The target is a p22 tail accessory factor family protein from Lysobacter.

Target sequence: MTKVADIVKSALQELTVIDEQETPSAEAMRSGIDWLNRMMRRWEANLLALGWSTVAGPDDDLPAPEEAEEAIVLNLALKLRRSYGVPLGDVPDLPKDARDAYALLLRDQEVATPIQPILDAPEPDYYGADRFRSSAWDY

Starting minibinder sequence: SYRAMMILNIIDVLIDELDGEKKKAMSEFKDAVFEIIEKNPDDEPKMEAELDGVAAEMIPALKKIVKEQPEEERGLYEFFIEDLAQ

A model of the two together, with the target as the first chain:
């Protein structure tokens, strides 16, 4: 029953951008959700299949299993860090903590049924649309 | 593969931190990782040996980058260099 807002708030708290009693501004929430969706789509593309569906708002249920929450919070904090001008020296343990949480998630997912990556390989001779679509990530 | 996914996570953090030629270099490492995965679908020891090769190439690239970073940001790259060397 974790909400998207809970994840974004926790990530901003890891950066000390807000304290425990603060509510993120509407702009901070929107930006956090955008980065969350981008990060989670990247994880799916890197073969970590958590079943992510794009979330639209802070009141949406987090579409990820409970065991992924720590990895999501810490890695989102790492992504948001530069947006808030937080130098790494202010959060010196964040890279290690984010890496360790991600590694633990990967091991938990190996116990679960492996999910084959999306069987979406474009046919080799479908180049016109792929050229425009692939310019963002194939180059 | 666990090794591939850990390397990809490092690359994806660095792609968002870097610009220009450095960002392009990270994208090239990412392409190399996916090429290795695709050509070794059933030979995990061979895949991991080739991934160790990518990690070994990333290390000197990151060491060069760390020299250009402000001191307060060098810890990120030094941590990733250490993680890749495992």
């Amino acid at each position: 029953m974790t909400k998207v807002a809970d994840i974004v708030k926790s990530a901003l708290q890891e950066l000390t951008v807000i304290d425990e009693q603060e509510t993120p501004s509407a702009e901070a929430m929107r930006s956090g959700i955008d980065w969350l969706n981008r990060m989670m789509r990247r994880w799916e593309a890197n073969l970590l299949a958590l079943g992510w569906s794009t979330v639209a708002g802070p009141d949406d249920d987090l579409p990820a299993p409970e065991e992924a929450e720590e990895a999501i919070v810490l890695n989102l904090a790492l992504k948001l860090r530069r947006s808030y001008g937080v130098p790494l020296g202010d959060v010196p343990d964040l890279p290690k903590d984010a890496r360790d949480a991600y590694a633990l998630l990967l091991r938990d997912q190996e116990v679960a049924t492996p999910i084959q990556p999306i069987l979406d390989a474009p046919e080799p001779d479908y180049y016109g649309a792929d050229r425009f679509r692939s310019s963002a990530w194939d180059y | 593969s666990y090794r591939a996914m850990m390397i990809l996570n490092i690359i994806d953090v660095l792609i968002d931190e870097l610009d220009g030629e450095k960002k392009k270099a990270m994208s090239e490492f990412k392409d190399a990782v996916f090429e290795i995965i695709e050509k070794n679908p059933d030979d995990e020891p061979k895949m991991e040996a080739e991934l160790d090769g990518v990690a070994a190439e990333m290390i000197p690239a990151l060491k060069k980058i760390v020299k250009e970073q402000p001191e307060e940001e060098r810890g990120l790259y030094e941590f990733f260099i250490e993680d890749l060397a495992q």

However plausible they seem, all the structures and binding effects described here are computed predictions, not measurements.

The first variant changes binder Tyr2 to Ile and Lys64 to Arg, and the model says the interface strengthens. In helix 1, Tyr2 packs against target Ala103, Leu106 and Arg107 and hydrogen-bonds to the arginine. Isoleucine keeps only the packing with Leu106 and Arg107, while binder Met5 gains target Leu47 in a shifted pose. Position 64, in helix 3, makes no steady contact as either residue. Credit cannot be divided, and both edits enter the running best.

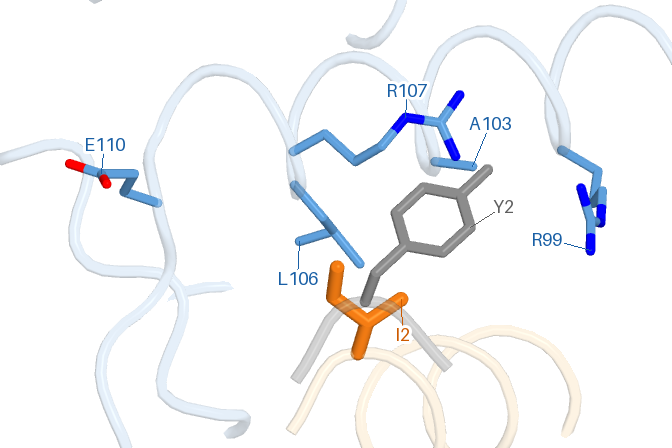
Binder Tyr2 to Ile, with the old side chain gray, the new one orange, and target residues, including Leu106 and Arg107, blue. Here and below, any dashes link polar atoms that lie close in one sampled model; the text counts only contacts that most of the models share.

For this binder, changing Phe34 to Arg and Glu72 to Ser is predicted to help binding. Phe34, in helix 2, rests against target Asn46, whereas arginine only grazes Ala45 and Asn46. Position 72, in helix 4, brushes target Pro87 and Leu88 both before and after. The pose moves, but these faint contacts do not explain the gain. Both edits are carried forward.

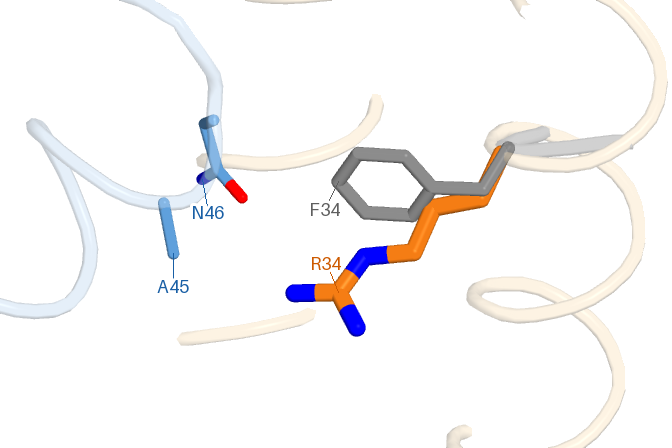
Binder Phe34 to Arg near target Ala45 and Asn46, with the old binder overlaid on the new pose.

A variant with Ala25 to Ile is expected to bind about as strongly as the running best. Neither side chain at this helix 2 position steadily touches the target, so the added hydrocarbon has no evident partner there. Ala25 stays.

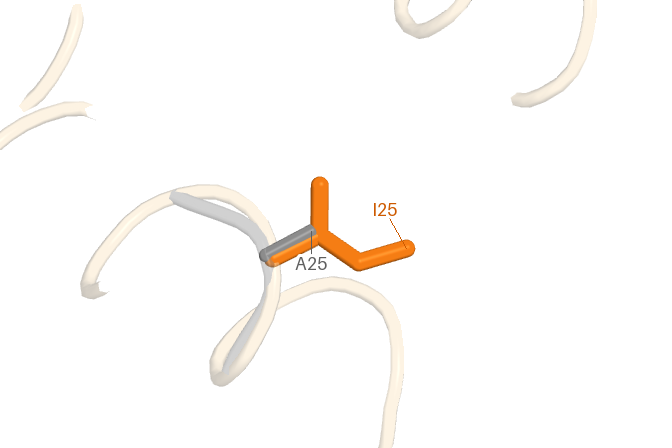
Binder Ala25 to Ile, with the old binder overlaid on the new pose and no target residue near enough to draw.

Swapping Glu38 to Ala leaves an about equally good predicted binder. This helix 2 position also lies off the interface, so removing its charge costs no contact. The running best is unchanged.

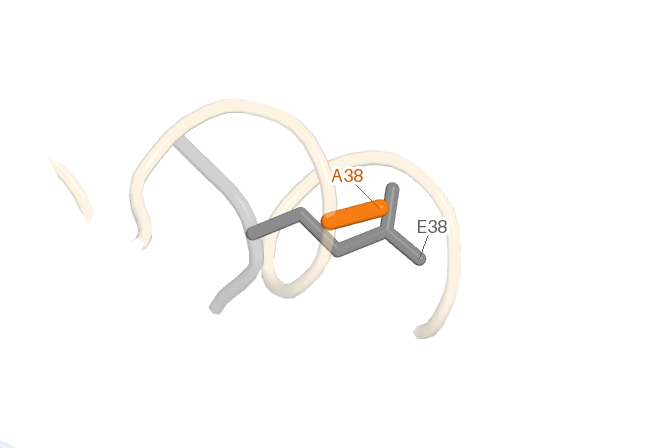
Binder Glu38 to Ala, with no target residue close enough to show.

With Asn9 to Leu and Phe79 to Asp, the modelled interface weakens greatly. Binder Asn9, in helix 1, hydrogen-bonds to target Asn75 and packs against Tyr102. Leucine packs against Arg99 and Tyr102 but cannot form that bond. In helix 4, Phe79 lies against target Pro95, Lys96 and Arg99, while the small, charged aspartate scarcely reaches Pro95 and Arg99. Either loss could be responsible, and neither edit is kept.

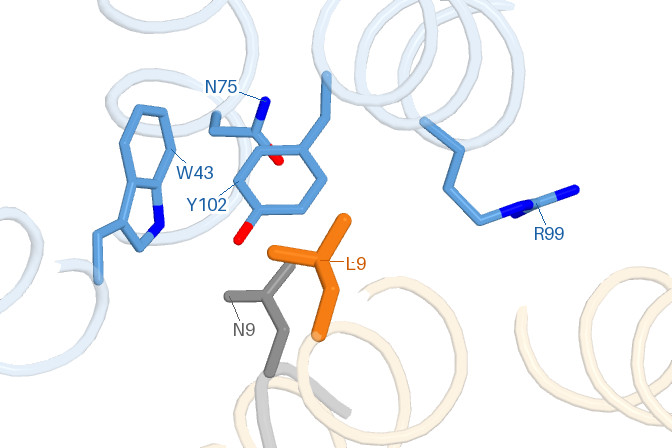
Binder Asn9 to Leu among target Trp43, Asn75, Arg99 and Tyr102.

Changing Glu35 to Arg and Glu50 to Lys is roughly binding-neutral in the prediction. These positions, in helices 2 and 3, have no steady target contact before or after, which probably explains why two charge reversals matter so little. Both glutamates remain.

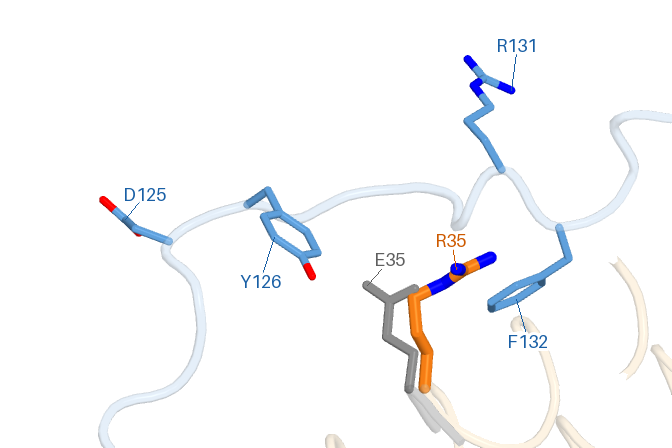
Binder Glu35 to Arg, shown with target Asp125, Tyr126, Arg131 and Phe132.

The variant with Asp16 to Leu and Glu35 to Phe is predicted to bind far more weakly than the running best. Asp16, in helix 1, packs against target Trp35 and forms salt bridges with Arg42 and Lys79. Leucine touches Trp35 and Lys79 but offers no countercharge, and binder Asn9 also loses its bond to target Asn75. The new Phe35 gains a contact with target Tyr127. The lost salt bridges are a likely cause, though the edits are not tested apart. Both are discarded.

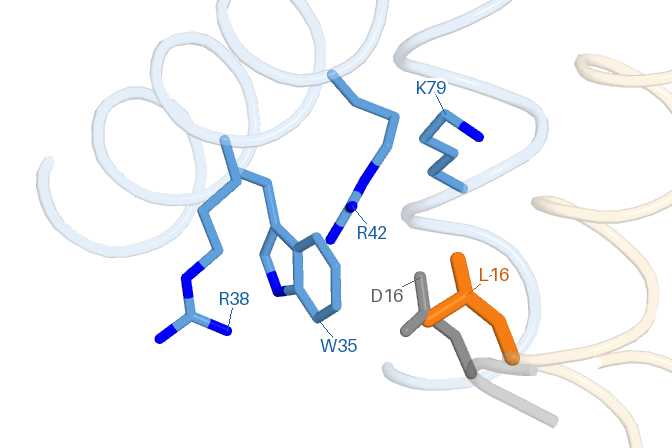
Binder Asp16 to Leu beside target Trp35, Arg38, Arg42 and Lys79.

Swapping Met5 to Glu and Leu8 to Glu gives a much weaker predicted binder. In helix 1, Met5 packs against target Leu47 and Leu106, and Leu8 against Asn46. Both glutamates touch Asn46, and Glu5 retains Leu106 but loses Leu47. The shifted helix gains contacts with target Arg99, while binder Asn9 loses its bond to Asn75. Placing charge against a partly hydrophobic surface is probably costly, and the pair is dropped.

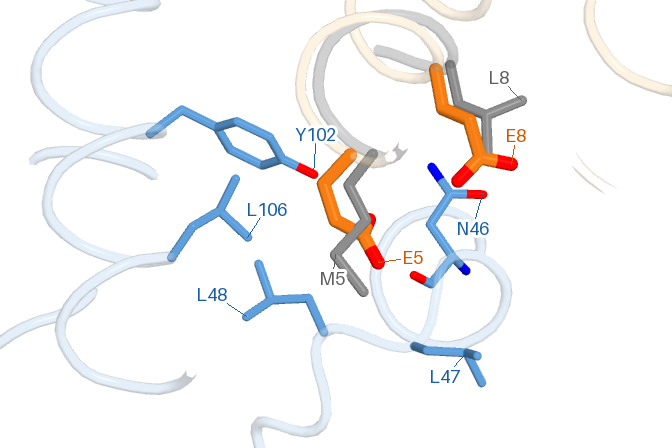
Binder Met5 to Glu and Leu8 to Glu with target Asn46, Leu47, Leu48, Tyr102 and Leu106.

For Asp12 to Glu with Met58 to Ser, the model indicates a weaker interface. Asp12, in helix 1, packs against target Arg42, hydrogen-bonds to Asn46, and makes backbone hydrogen bonds with Arg42 and Lys79. Glutamate keeps most of this and forms a salt bridge with Arg42. In helix 3, Ser58 touches target Trp137, where methionine had no steady partner. The contacts do not account for the decline, and neither edit is adopted.

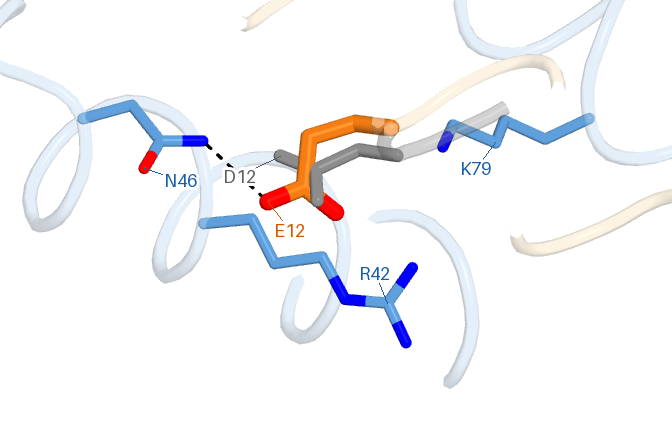
Binder Asp12 to Glu next to target Arg42, Asn46 and Lys79.

The pair Lys46 to Arg and Glu57 to Arg has little effect on predicted binding. Both sit in binder helix 3 without steady target contacts, and the arginines find none either. The running best stands.

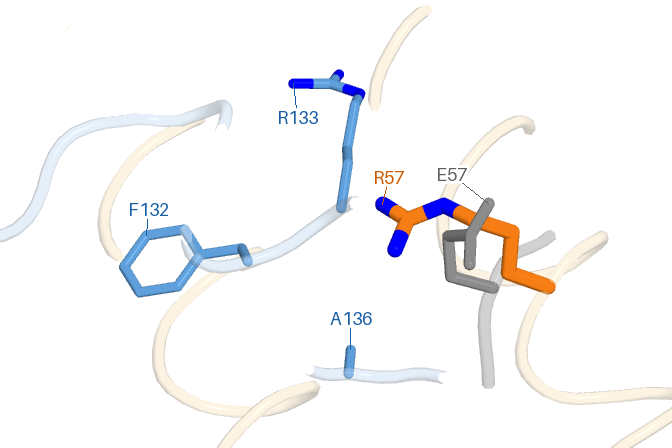
Binder Glu57 to Arg, shown with target Phe132, Arg133 and Ala136.

A variant carrying only Leu76 to Phe is expected to bind more weakly than the running best. Leu76, in helix 4, packs against target Pro95, whereas phenylalanine meets Leu78 instead as the pose shifts. Both side chains are hydrophobic, so the result suggests that size and shape matter at this position. Leucine is retained.

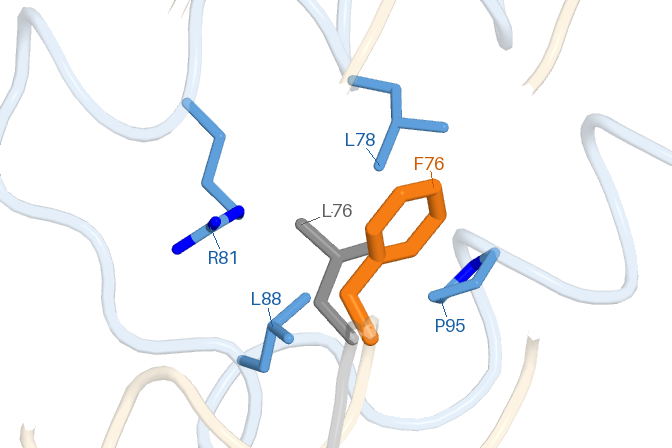
Binder Leu76 to Phe among target Leu78, Arg81, Leu88 and Pro95.

Swapping Met6 to Tyr and Asn9 to Tyr makes a weaker predicted binder. In helix 1, the flexible Met6 fits against target Arg99, Tyr102, Ala103 and Leu106. Tyr6 keeps only Arg99, to which it also hydrogen-bonds. Tyr9 preserves the bond to target Asn75 and adds contacts with Arg99, but binder Asp83 stops packing against that arginine. Two bulky rings may disturb the fit more than their new bonds repay. Neither is kept.

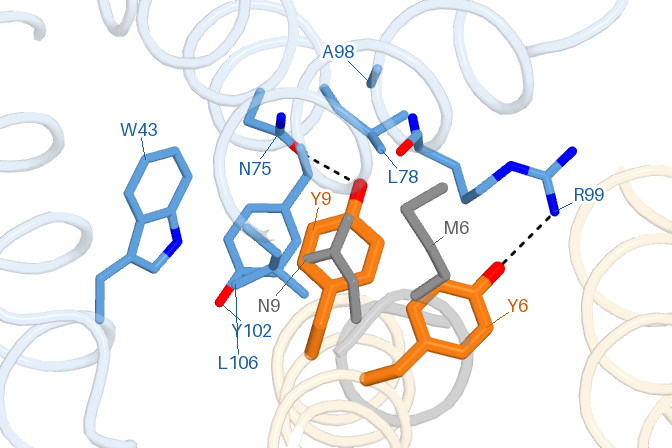
Binder Met6 to Tyr and Asn9 to Tyr with target residues including Asn75, Arg99, Tyr102 and Leu106.

With Glu50 to His and Ile65 to Leu, the computed interface weakens. Neither helix 3 position steadily touches the target, before or after. The pose shifts, however, and binder Asn9 loses its hydrogen bond to target Asn75, so the effect may be indirect. The edits are set aside.

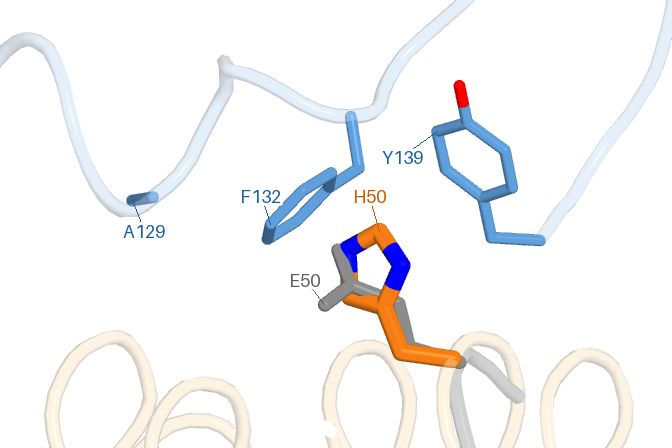
Binder Glu50 to His near target Ala129, Phe132 and Tyr139, with the old binder overlaid on the new pose.

For this binder, Glu28 to Asp is predicted to be about neutral. The edit shortens a helix 2 side chain while preserving its charge, and neither form has a steady target partner. Glu28 remains.

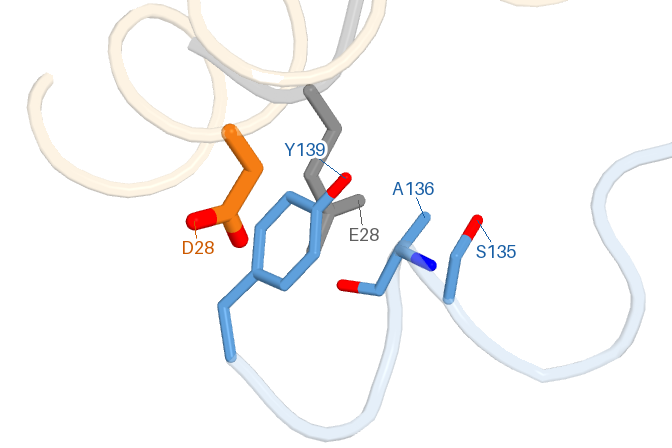
Binder Glu28 to Asp, shown with target Ser135, Ala136 and Tyr139.

The variant with Asp43 to Glu and Val54 to Ser has lower predicted affinity than the running best. Position 43 lies in a loop and position 54 in helix 3, both without steady target contacts in either form. Again the pose moves and binder Asn9 parts from target Asn75. A polar serine replacing valine might loosen the binder's own packing, but the contacts cannot establish this. Both edits are dropped.

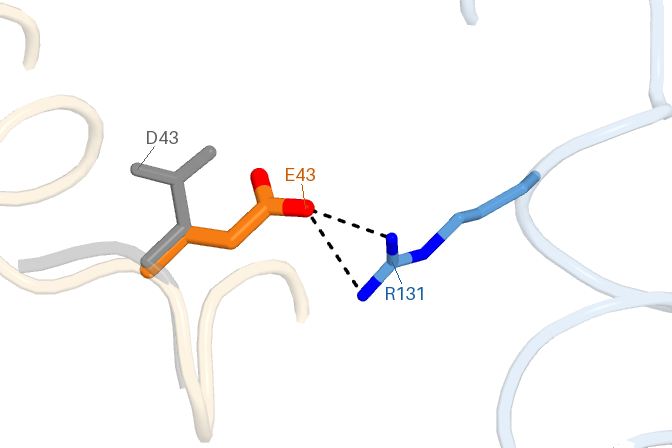
Binder Asp43 to Glu and target Arg131, with the old binder overlaid on the new pose.

Swapping Lys46 to Arg and Phe79 to Asp leaves a far weaker predicted binder. Position 46 still has no steady contact. Asp79 forms a salt bridge with target Arg99, but the ring's packing against Pro95, Lys96 and Arg99 disappears, as does binder Asp83's packing against Arg99. Since Arg46 is tolerated in an earlier pair, and both variants containing Asp79 fall sharply, the missing ring is the probable cause. The running best is unchanged.

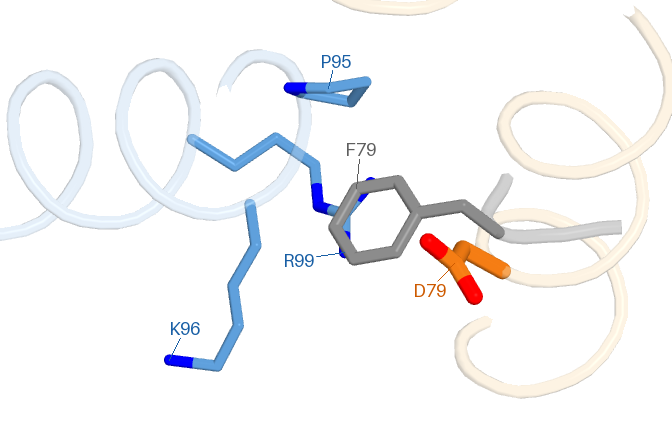
Binder Phe79 to Asp beside target Pro95, Lys96 and Arg99.

With Val13 to His alone, the model says the interface strengthens. Valine, in helix 1, touches only target Leu78. Histidine keeps that contact, extends the packing to Asn75 and Lys79, and hydrogen-bonds to Asn75. Its polar ring appears to suit a site that combines hydrocarbon surface with an amide partner. His13 joins the running best.

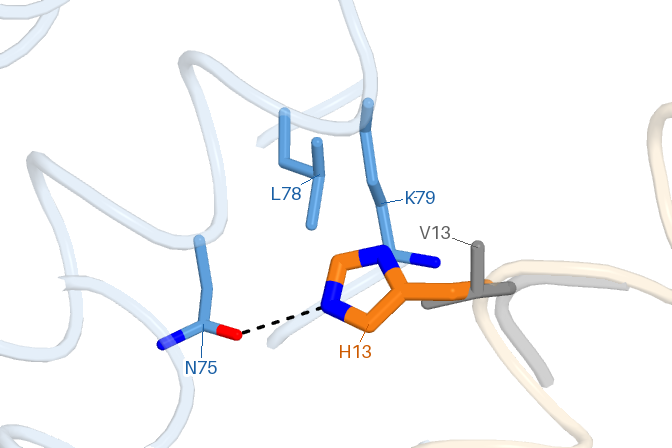
Binder His13, replacing Val13, with target Asn75, Leu78 and Lys79.

Changing Ile2 to Arg and Glu57 to Trp is about neutral for predicted binding. In the current pose, Ile2 packs against target Leu106, Arg107 and Glu110. Arginine keeps the first two contacts and makes a salt bridge with Glu110. Binder Glu57 now touches target Trp137, and tryptophan trades this for Phe132. These exchanges bring no clear net gain and are not carried forward.

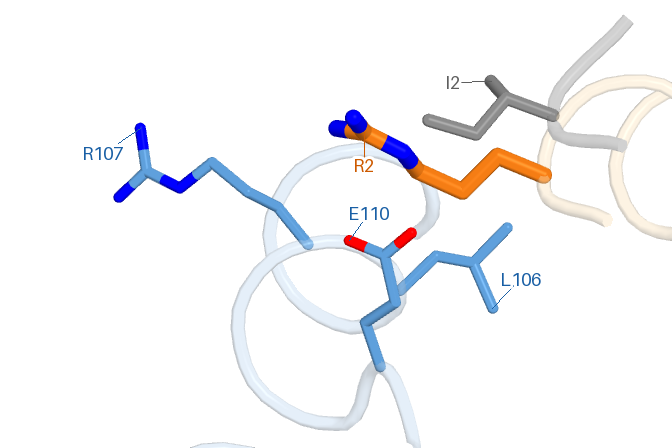
Binder Ile2 to Arg alongside target Leu106, Arg107 and Glu110.

A variant with Glu35 to Asp and Leu76 to Arg is expected to bind far more weakly than the running best. Binder Glu35 now forms a salt bridge with target Arg131, which the shorter aspartate loses. Arg76 leaves target Pro95 for Leu78 and Leu88, bringing its positive charge close to Arg81. Lost packing, repulsion and the broken salt bridge may all contribute, and neither edit is kept.

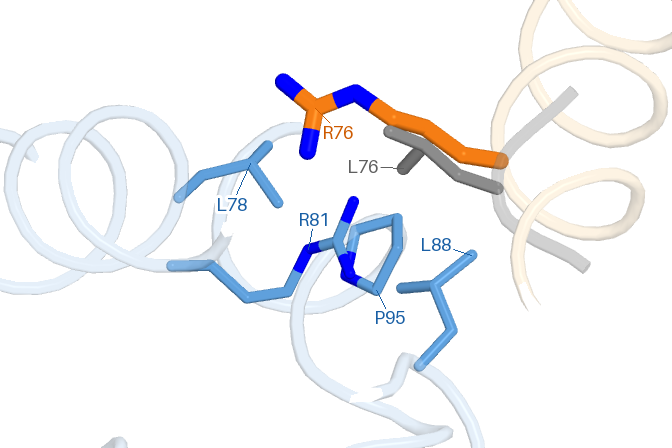
Binder Leu76 to Arg among target Leu78, Arg81, Leu88 and Pro95.

The best design overall is therefore the His13 variant, which carries Tyr2 to Ile, Val13 to His, Phe34 to Arg, Lys64 to Arg and Glu72 to Ser. Its predicted binding is far better than that of the starting design, and its interface is modelled with confidence.

Final sequence: SIRAMMILNIIDHLIDELDGEKKKAMSEFKDAVREIIEKNPDDEPKMEAELDGVAAEMIPALKRIVKEQPESERGLYEFFIEDLAQ

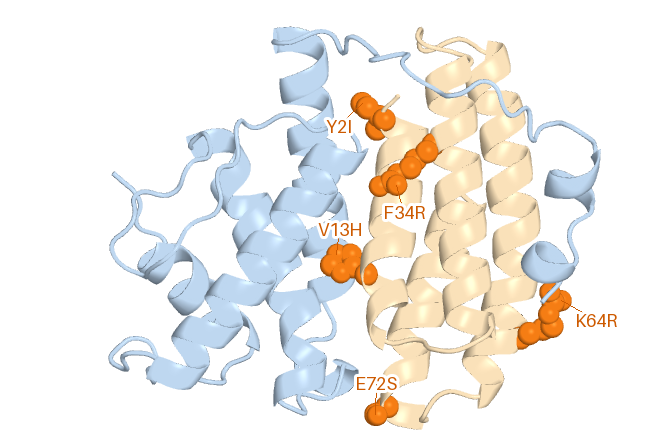
The final complex, with the target pale blue, the binder pale orange, and side chains that differ from the start as orange spheres.

For this target, the predictions favor an interface carried by binder helices 1 and 4. Helix 1 does best with nonpolar side chains such as Ile2, Met5 and Met6 around target Leu106, and Leu8 against Asn46. It then turns polar, with Asn9 and His13 hydrogen-bonding to target Asn75, and Asp12 and Asp16 facing the basic patch at Arg42 and Lys79. Helix 4 favors leucine at position 76 against target Pro95 and phenylalanine at 79 across Pro95, Lys96 and Arg99.

Further contacts in the final model include salt bridges from binder Glu17, Glu35, Glu73 and Asp83 to target Arg82, Arg131, Arg81 and Arg99, respectively. Binder helices 2 and 3 also meet target Trp137 and Tyr139, the latter partly through Arg64. The individual worth of these contacts is untested.

Although most of the evidence comes from paired edits, the predictions argue against acids at binder positions 5, 8 and 79, tyrosines at 6 and 9 together, loss of charge at 16, and bulkier or positive side chains at 76. They also disfavor distant edits that shift the pose and separate binder Asn9 from target Asn75.